Scientist: The target is an oxidoreductase from Zoogloeaceae, or possibly one domain of it: MGTVIKINEGIVEDAAQLVPLARWLEWREAGQVPHPGSGVWLEPDDDFDALLPDLDRLTLIAVNFPVFTDGRGYSVARLLRERHGYRRELRAVGDVLRDQLYFMRRCGFDAFALRADQDAELALRAFDDYSVSYQ

The starting nanobody, numbered sequentially along its chain, is: EVQLQASGGGLVQPGGSLRLSCAASGILVSDAIMSWYRQAPGKQREVVATILDDGQTLYQDSVEGRFTISRDMAKNTVYLQMNSLKPEDTAVYFCNALIVDDRVREYWGQGTQVTVSS

The two are predicted to dock like this:
């Protein structure tokens, strides 16, 4: 149900189901098997260590940026990639602007749900120009 | 304004059945994660069943096989069919909706009492 820029796919419409961390844990404690195709929505101050037992089953983790100046989501992404080895889709959501995509990718994000007032085509072109420098 | 109207509770003997209804307005049940919760006296509220917006269902271990969550898109209503009821199922049952798009929005319905008496 929303436009997402994905590093290897470009601009896609993605209706993936996202479940807030607290609700995910509630289902797990209730004895329900977490839905294999569901992603988890993380707030920057969530204790995502509770999610670590499920990392090998997850195909999508979304990290919320409540405002574009909030830096906590970058640390979450670095920890997930570098410390915990999460290799599947890591999506930036919320207050995500074109000018942040380059740094977000450096922190480990590979998918971006831009704020609605951002031009996804323009953002992808600008991001592709910078992606050569990552190598 | 989003409203969730739960109904269908009542008094039933052990082994009986009830069907709870949650009529939604202000949102489409097809766009939401719809859940039934229950709260017994002196206990914490717990999730019983969930239907995801793509139609997949999840059940608490203690009710799996006995309860069925479903939805009717035309009536914008979610149901909980409760069979083989036990005294342990006695609780107030609540309908819950989660919409996750650019942010997380959560809505609760009023509870409906289910009493299973021996």
């Amino acid at each position: 149900m929303g436009t997402v820029i994905k590093i290897n796919e470009g601009i896609v419409e993605d209706a993936a189901q996202l479940v807030p961390l607290a609700r995910w844990l509630e289902w797990r404690e209730a004895g329900q098997v977490p839905h294999p195709g569901s992603g988890v929505w993380l707030e920057p101050d969530d204790d995502f260590d509770a999610l670590l037992p499920d990392l090998d089953r997850l195909t999508l983790i979304a990290v919320n940026f409540p405002v574009f100046t909030d830096g906590r989501g970058y640390s979450v992404a670095r920890l997930l990639r570098e410390r915990h080895g999460y290799r599947r889709e890591l999506r930036a959501v919320g207050d995500v602007l074109r000018d942040q995509l380059y740094f977000m990718r450096r922190c480990g994000f590979d998918a971006f749900a831009l704020r609605a007032d951002q031009d996804a085509e323009l953002a992808l072109r600008a991001f592709d120009d910078y992606s050569v420098s990552y190598q | 304004e989003v409203q969730l109207q739960a109904s269908g509770g009542g008094l039933v003997q052990p082994g009986g059945s009830l069907r709870l209804s949650c009529a939604a307005s202000g949102i489409l049940v097809s766009d939401a994660i719809m859940s039934w919760y229950r709260q017994a006296p002196g206990k914490q509220r717990e999730v019983v069943a969930t239907i995801l917006d793509d139609g997949q269902t999840l059940y608490q271990d203690s009710v799996e096989g006995r309860f069925t969550i479903s939805r009717d898109m035309a009536k914008n209503t979610v149901y909980l069919q409760m069979n083989s009821l036990k005294p342990e199922d006695t609780a107030v049952y609540f309908c819950n909706a989660l919409i996750v798009d650019d942010r997380v929005r959560e809505y609760w319905g009023q509870g409906t009492q289910v009493t299973v008496s021996s």

Where does it sit?

Colleague: Against the target's helical Arg23, Glu26 and Trp27, the strand residues Leu18, Pro20 and Trp41, and loops bearing Gln17, Gln32 and His35. The binder uses its three CDR loops and some framework. All structures and binding effects here are computed predictions rather than measurements.

Scientist: The first variant pairs D31W in CDR1 with L58F in CDR2. Asp31 has no lasting contact, while Leu58 lies against target Trp27 and Gln32.

Colleague: It outperforms the start in silico and becomes the running best. Phe58 leaves Trp27, spreads along target Gln32 to His35 and makes a backbone hydrogen bond to Gln32. Trp31 finds no stable partner. This variant alone cannot say which swap helps.

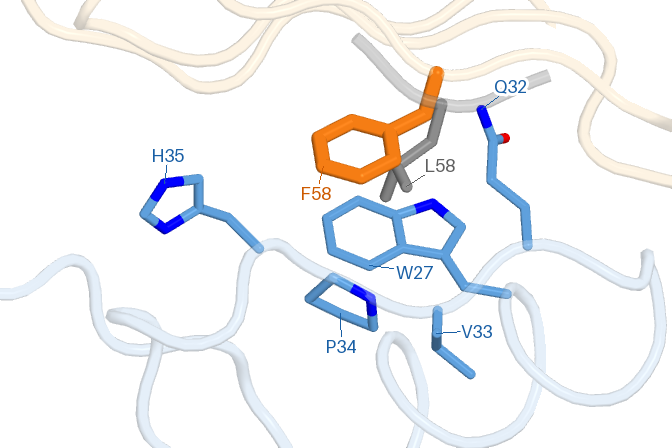
L58F beside target Trp27 and Gln32 to His35, with the old side chain gray, the new one orange and target residues blue. In every panel, a dashed line is a polar contact in that particular model; the description keeps to bonds found in a majority of the models.

Scientist: What about F58S with L98D? Phe58 covers that target loop, and Leu98 in CDR3 rests on target Pro20 and Arg23.

Colleague: The pair underperforms badly in silico, with no reliable placement. Both swaps trade a hydrophobic contact for a small polar or charged group, so either could be responsible.

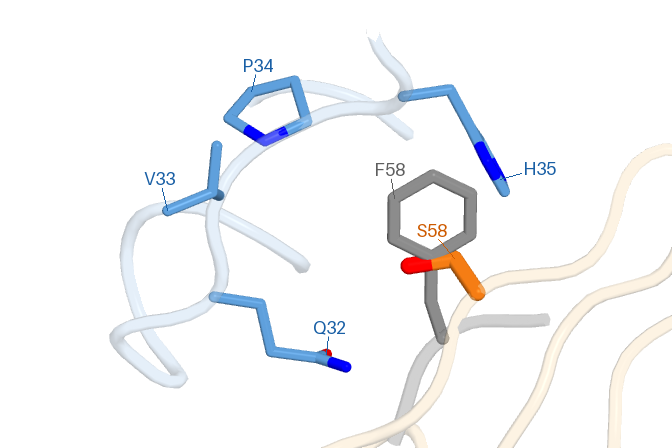
F58S with target Gln32, Val33, Pro34 and His35.

Scientist: And L52M, in CDR2, where leucine touches target Trp27?

Colleague: It holds level in silico, so Leu52 stays. Methionine meets target Gln17 instead, and binder Thr50 loses its hydrogen bond to Trp27. The new contact may offset the losses.

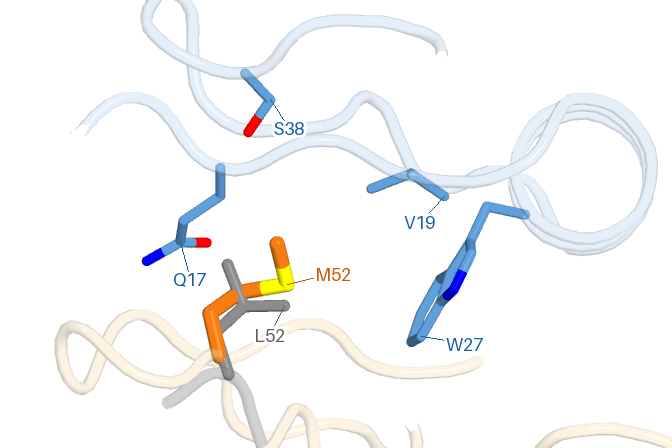
L52M with target Gln17, Val19, Trp27 and Ser38.

Scientist: Next come S35R in CDR1 and N96L in CDR3. Ser35 grazes target Arg23, and Asn96 hydrogen-bonds to it.

Colleague: In silico this underperforms by a wide margin, and its position is uncertain. Arginine would bring bulk and like charge near Arg23, while leucine cannot keep the hydrogen bond. Their effects can't be separated.

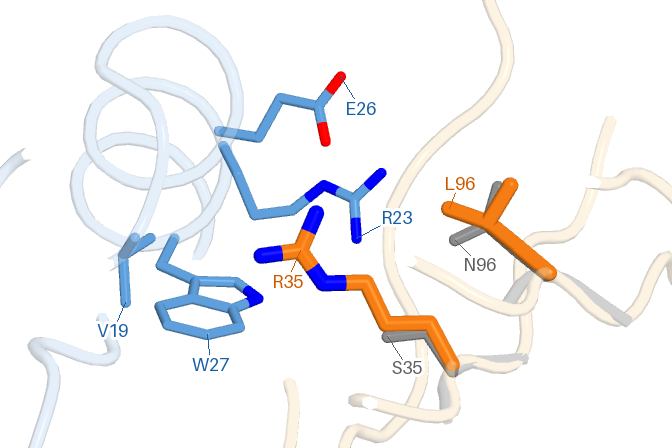
S35R and N96L, laid onto the earlier pose, with target Val19, Arg23, Glu26 and Trp27.

Scientist: Try I33W. Ile33, in CDR1, contacts target Gln17 and Trp27.

Colleague: There is no real change in silico, and Ile33 remains. Tryptophan keeps Gln17 and exchanges Trp27 for target Val19, while binder Gln56 and Phe58 come off target His35. A large ring seems to fit without adding anything overall.

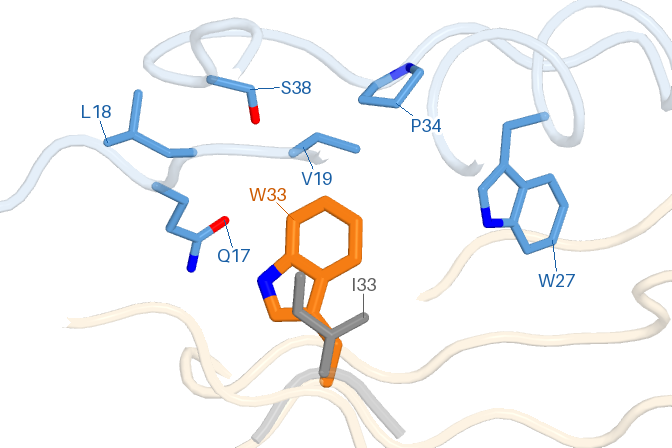
I33W with target Gln17, Leu18, Val19, Trp27, Pro34 and Ser38.

Scientist: How does S35A fare, given serine's light contact with target Arg23?

Colleague: It underperforms in silico and has no dependable binding position. So faint a contact hardly explains that, though the hydroxyl might support the binder's own structure.

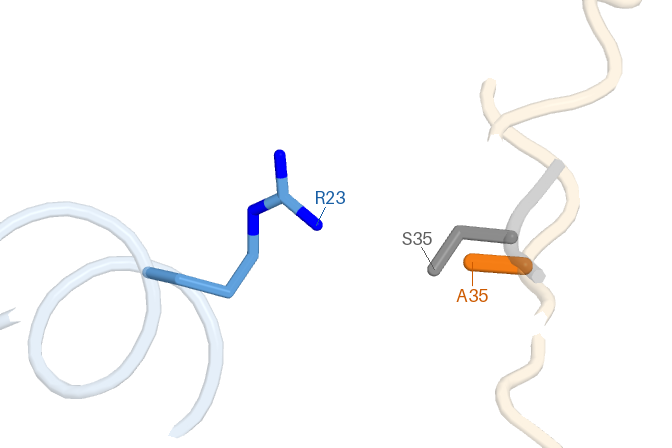
S35A with target Arg23.

Scientist: F58Y adds a hydroxyl to the ring lying along target Gln32 to His35.

Colleague: The two tie in silico, so Phe58 stays. Tyrosine still covers Gln32 to Pro34 and hydrogen-bonds to the His35 backbone, but binder positions 58 and 59 lose their backbone bonds to Gln32. That looks like an even trade.

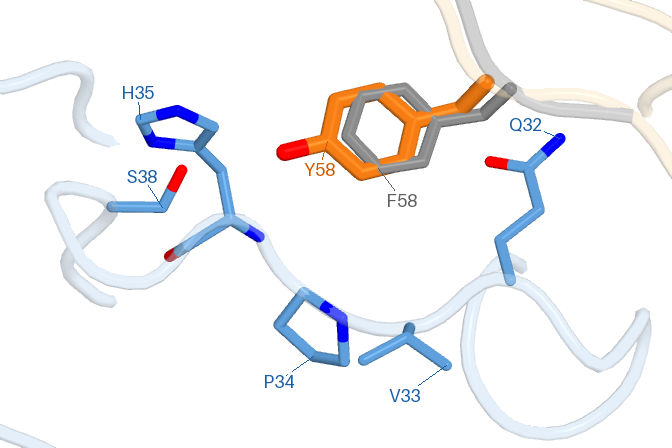
F58Y with target Gln32 to His35 and Ser38.

Scientist: What of Q56H in CDR2, where glutamine leans on target His35?

Colleague: Histidine underperforms in silico. It keeps that contact and even adds a hydrogen bond to His35, so the contacts leave the drop unexplained. An extra bond need not improve a design.

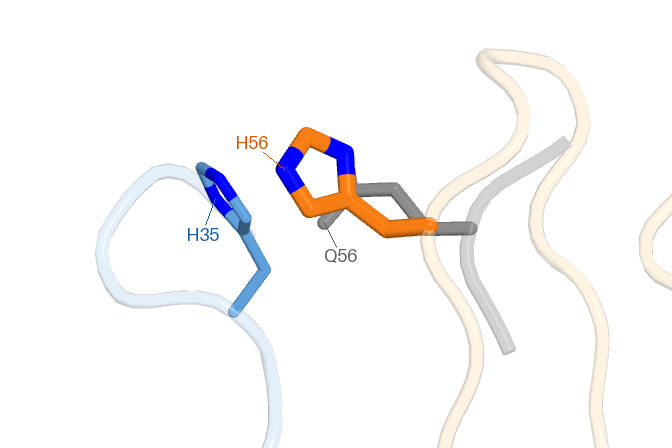
Q56H with target His35.

Scientist: Now I33R, replacing the isoleucine beside target Gln17 and Trp27.

Colleague: That underperforms sharply in silico, with no trustworthy placement. Since tryptophan is tolerated here, size alone is an unlikely cause. A positive charge probably suits this partly hydrophobic patch poorly.

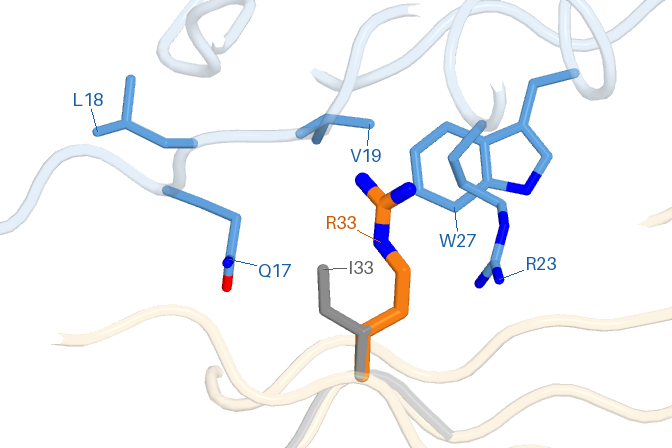
I33R, laid onto the earlier pose, with target Gln17, Leu18, Val19, Arg23 and Trp27.

Scientist: Consider T50K with D102V. Thr50 in CDR2 touches and hydrogen-bonds to target Trp27, and Asp102 in CDR3 just brushes target Trp41 and Gly94.

Colleague: Together they underperform heavily in silico, leaving the complex poorly defined. A long, charged lysine may not fit against Trp27, but losing the aspartate could matter too.

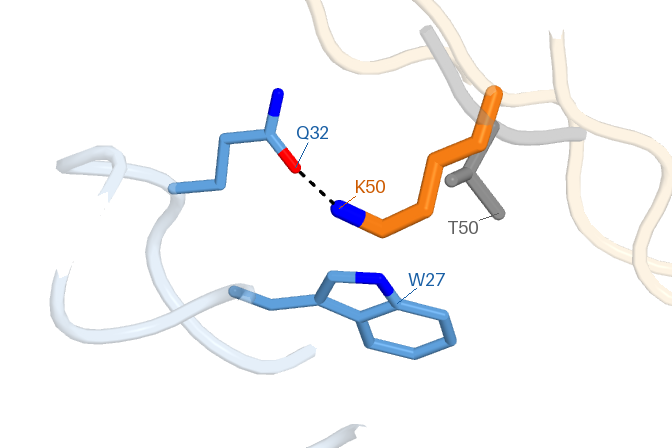
T50K with target Trp27 and Gln32.

Scientist: And T57I with V100I? Thr57 in CDR2 skims target Gln32, while Val100 in CDR3 nestles among target Leu18, Pro20 and Trp41.

Colleague: Here the variant greatly underperforms in silico, and no clear arrangement emerges. Isoleucine's extra carbon might crowd the patch around Val100, or CDR2 might need the Thr57 hydroxyl. Neither swap is isolated.

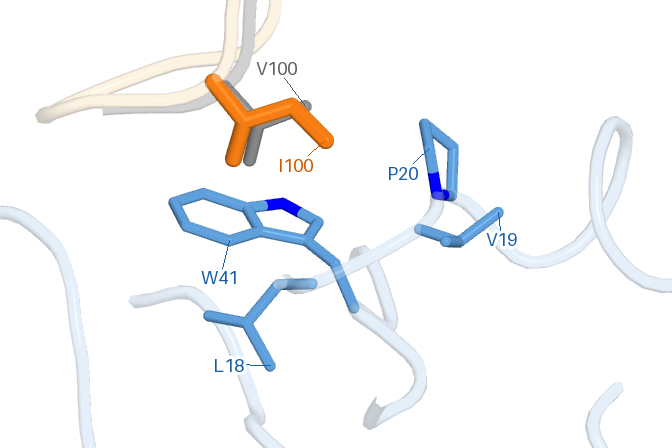
V100I with target Leu18, Val19, Pro20 and Trp41.

Scientist: F58L restores leucine where the ring runs along target Gln32 to His35.

Colleague: It outperforms the running best by a large margin in silico and replaces it. Leu58 touches target Trp27, Gln32 and Pro34. Hydrogen bonds also appear from the binder's Asp53 backbone to target Gln17, from Gln56 to the target His35 backbone, and from framework Glu64 to target Gln32. Leucine probably lets the whole face seat better.

Only D31W now separates this design from the start, so the first variant's gain traces to that swap.

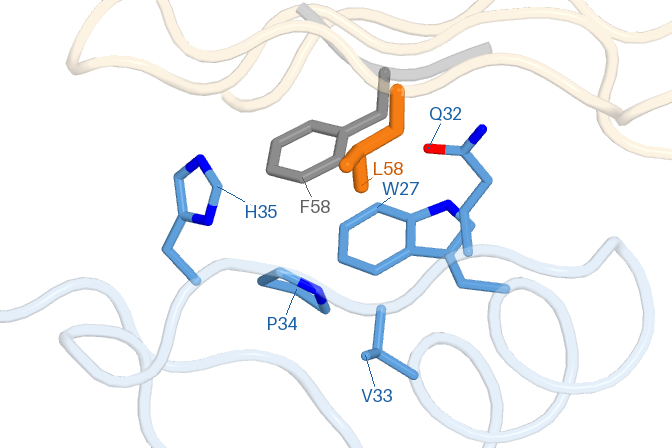
F58L with target Trp27 and Gln32 to His35.

Scientist: Then Q56E with D102Y. Gln56 meets target Pro34 and His35, bonding to the latter's backbone, and Asp102 is at the fringe of target Trp41 and Gly94.

Colleague: The combination underperforms in silico. Glu56 keeps only its packing against His35, and Tyr102 remains as marginal as aspartate. The lost contacts might contribute, but either swap could carry the cost.

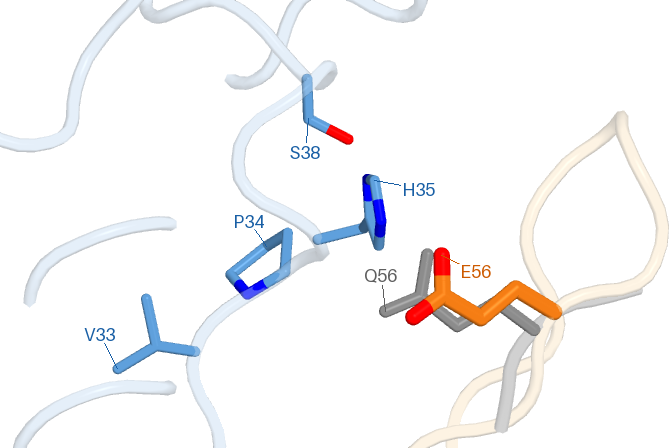
Q56E with target Val33, Pro34, His35 and Ser38.

Scientist: What does L58I do? Leucine sits against target Trp27, Gln32 and Pro34.

Colleague: Although it is only an isomer, isoleucine underperforms markedly in silico. It keeps Trp27 and Gln32 but misses Pro34. Binder Ile33 slips off Trp27, and binder Gln60 and Asp61 lose a contact and a backbone hydrogen bond, respectively, with target Ala30. Branching next to the backbone probably shifts this edge of the interface.

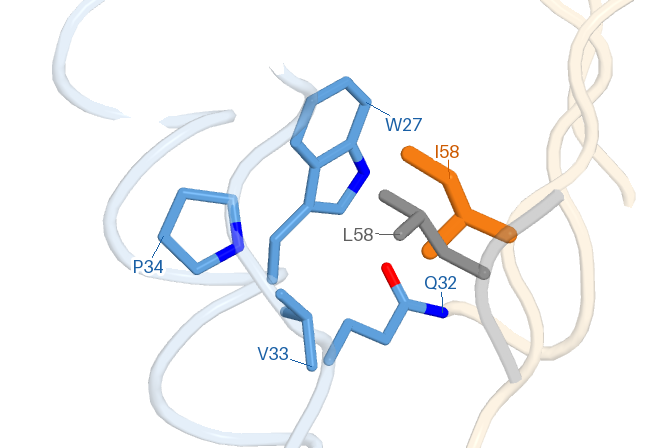
L58I with target Trp27, Gln32, Val33 and Pro34.

Scientist: How about L98N, at the leucine resting on target Pro20 and Arg23?

Colleague: It underperforms severely in silico, and the binder adopts a different pose. Asn98 now touches target Gly71 and hydrogen-bonds with Arg72 and Ser75. Leucine's hydrophobic contact likely anchors the original pose, which also fits the result for the variant containing L98D.

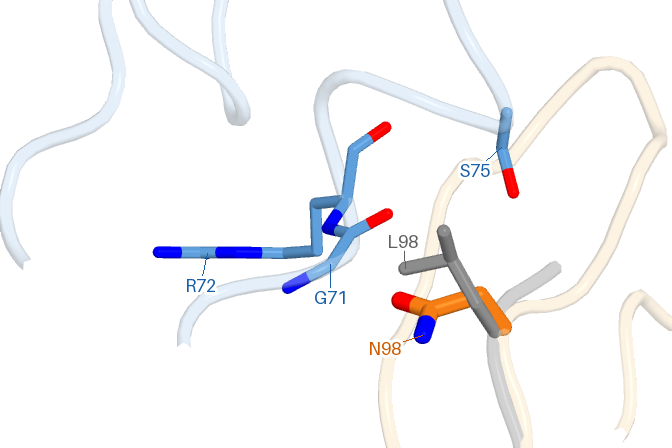
L98N, with the old binder laid onto the new pose, beside target Gly71, Arg72 and Ser75.

Scientist: W31G removes a CDR1 side chain that has no persistent target contact.

Colleague: Glycine outperforms tryptophan in silico, giving a new running best. It has no steady partner either, and binder Ile33 and Leu52 lose touch with target Trp27, so contacts don't explain the gain. Since two very different residues improve on Asp31, removing the aspartate may be what helps, with glycine perhaps also easing the loop's shape.

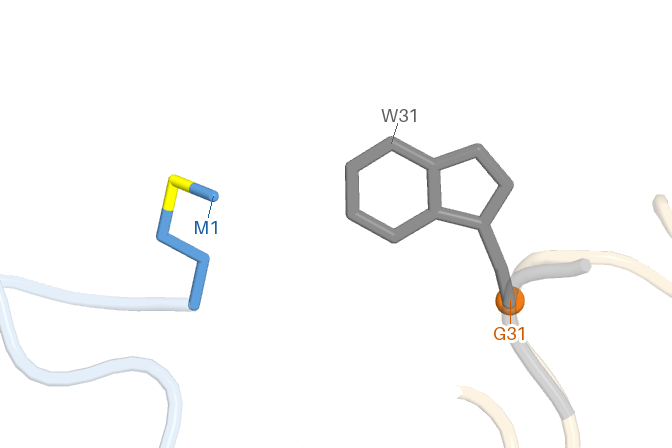
W31G with target Met1.

Scientist: What about D102Y alone, where aspartate only brushes target Trp41 and Gly94?

Colleague: By itself it underperforms in silico. The ring scarcely reaches those residues, although binder Asp53 gains a contact with target Gln17. The reason is unclear; aspartate may favor the CDR3 turn.

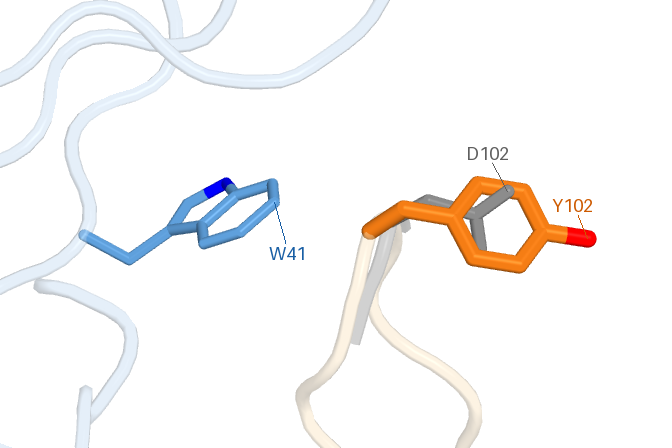
D102Y with target Trp41.

Scientist: And Q56E with D102Y on the Gly31 design? Gln56 still touches target Pro34 and His35, with its bond to the His35 backbone, and Asp102 is still peripheral.

Colleague: Again the pair underperforms in silico. This time Glu56 keeps glutamine's contacts, Tyr102 stays marginal, and binder Ile33 and Leu52 regain target Trp27. Lost contacts at position 56 therefore can't explain both results. D102Y is costly alone, so glutamate's own effect remains open.

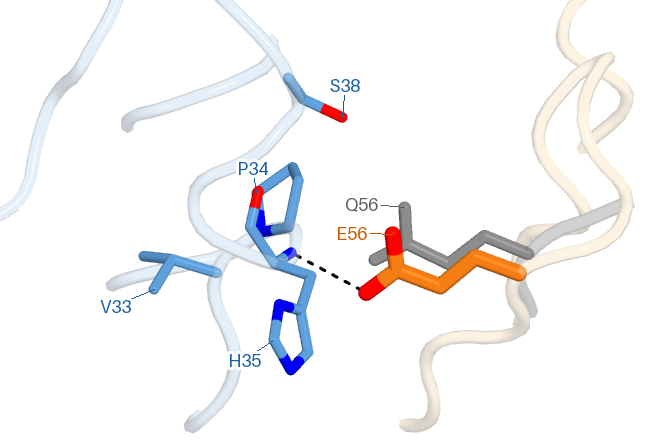
Q56E with target Val33, Pro34, His35 and Ser38.

Scientist: Which design is best overall?

Colleague: The one whose only net change is D31G: EVQLQASGGGLVQPGGSLRLSCAASGILVSGAIMSWYRQAPGKQREVVATILDDGQTLYQDSVEGRFTISRDMAKNTVYLQMNSLKPEDTAVYFCNALIVDDRVREYWGQGTQVTVSS

It far outperforms the start in silico, though its predicted interface is only moderately confident.

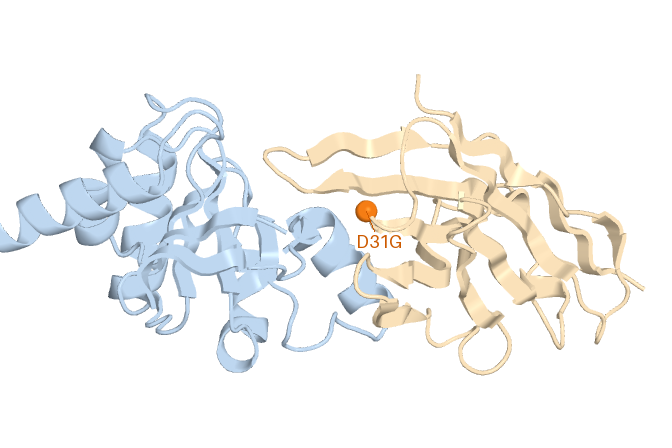
The final complex, with the target pale blue, the binder pale orange and the changed position marked by orange spheres.

Scientist: So what does this target want from a binder?

Colleague: The predictions favor hydrophobic contacts surrounded by polar ones. Binder Leu98, Val100 and Val104 cover target Pro20, with the valines also reaching Trp41. Target Arg23 takes hydrogen bonds from binder Tyr37 and Asn96 and a salt bridge from Glu106. Target Trp27 is met by binder Val47, Thr50 and Leu58, while Gln56, Tyr59 and Glu64 hydrogen-bond to the target loop from Gln32 to His35.

Shape matters at binder position 58, where leucine is preferred to phenylalanine or isoleucine. Positions 33 and 52 tolerate the hydrophobic alternatives tried. Away from direct contact, glycine is favored over aspartate at 31, and Ser35 and Asp102 are worth keeping despite their faint contacts.

The predictions argue against a polar residue at 98, arginine at 33, histidine at 56, alanine at 35 and tyrosine at 102. Swaps at 50, 57, 96 and 100 appear only in pairs that fare poorly, so they call for caution without being individually ruled out.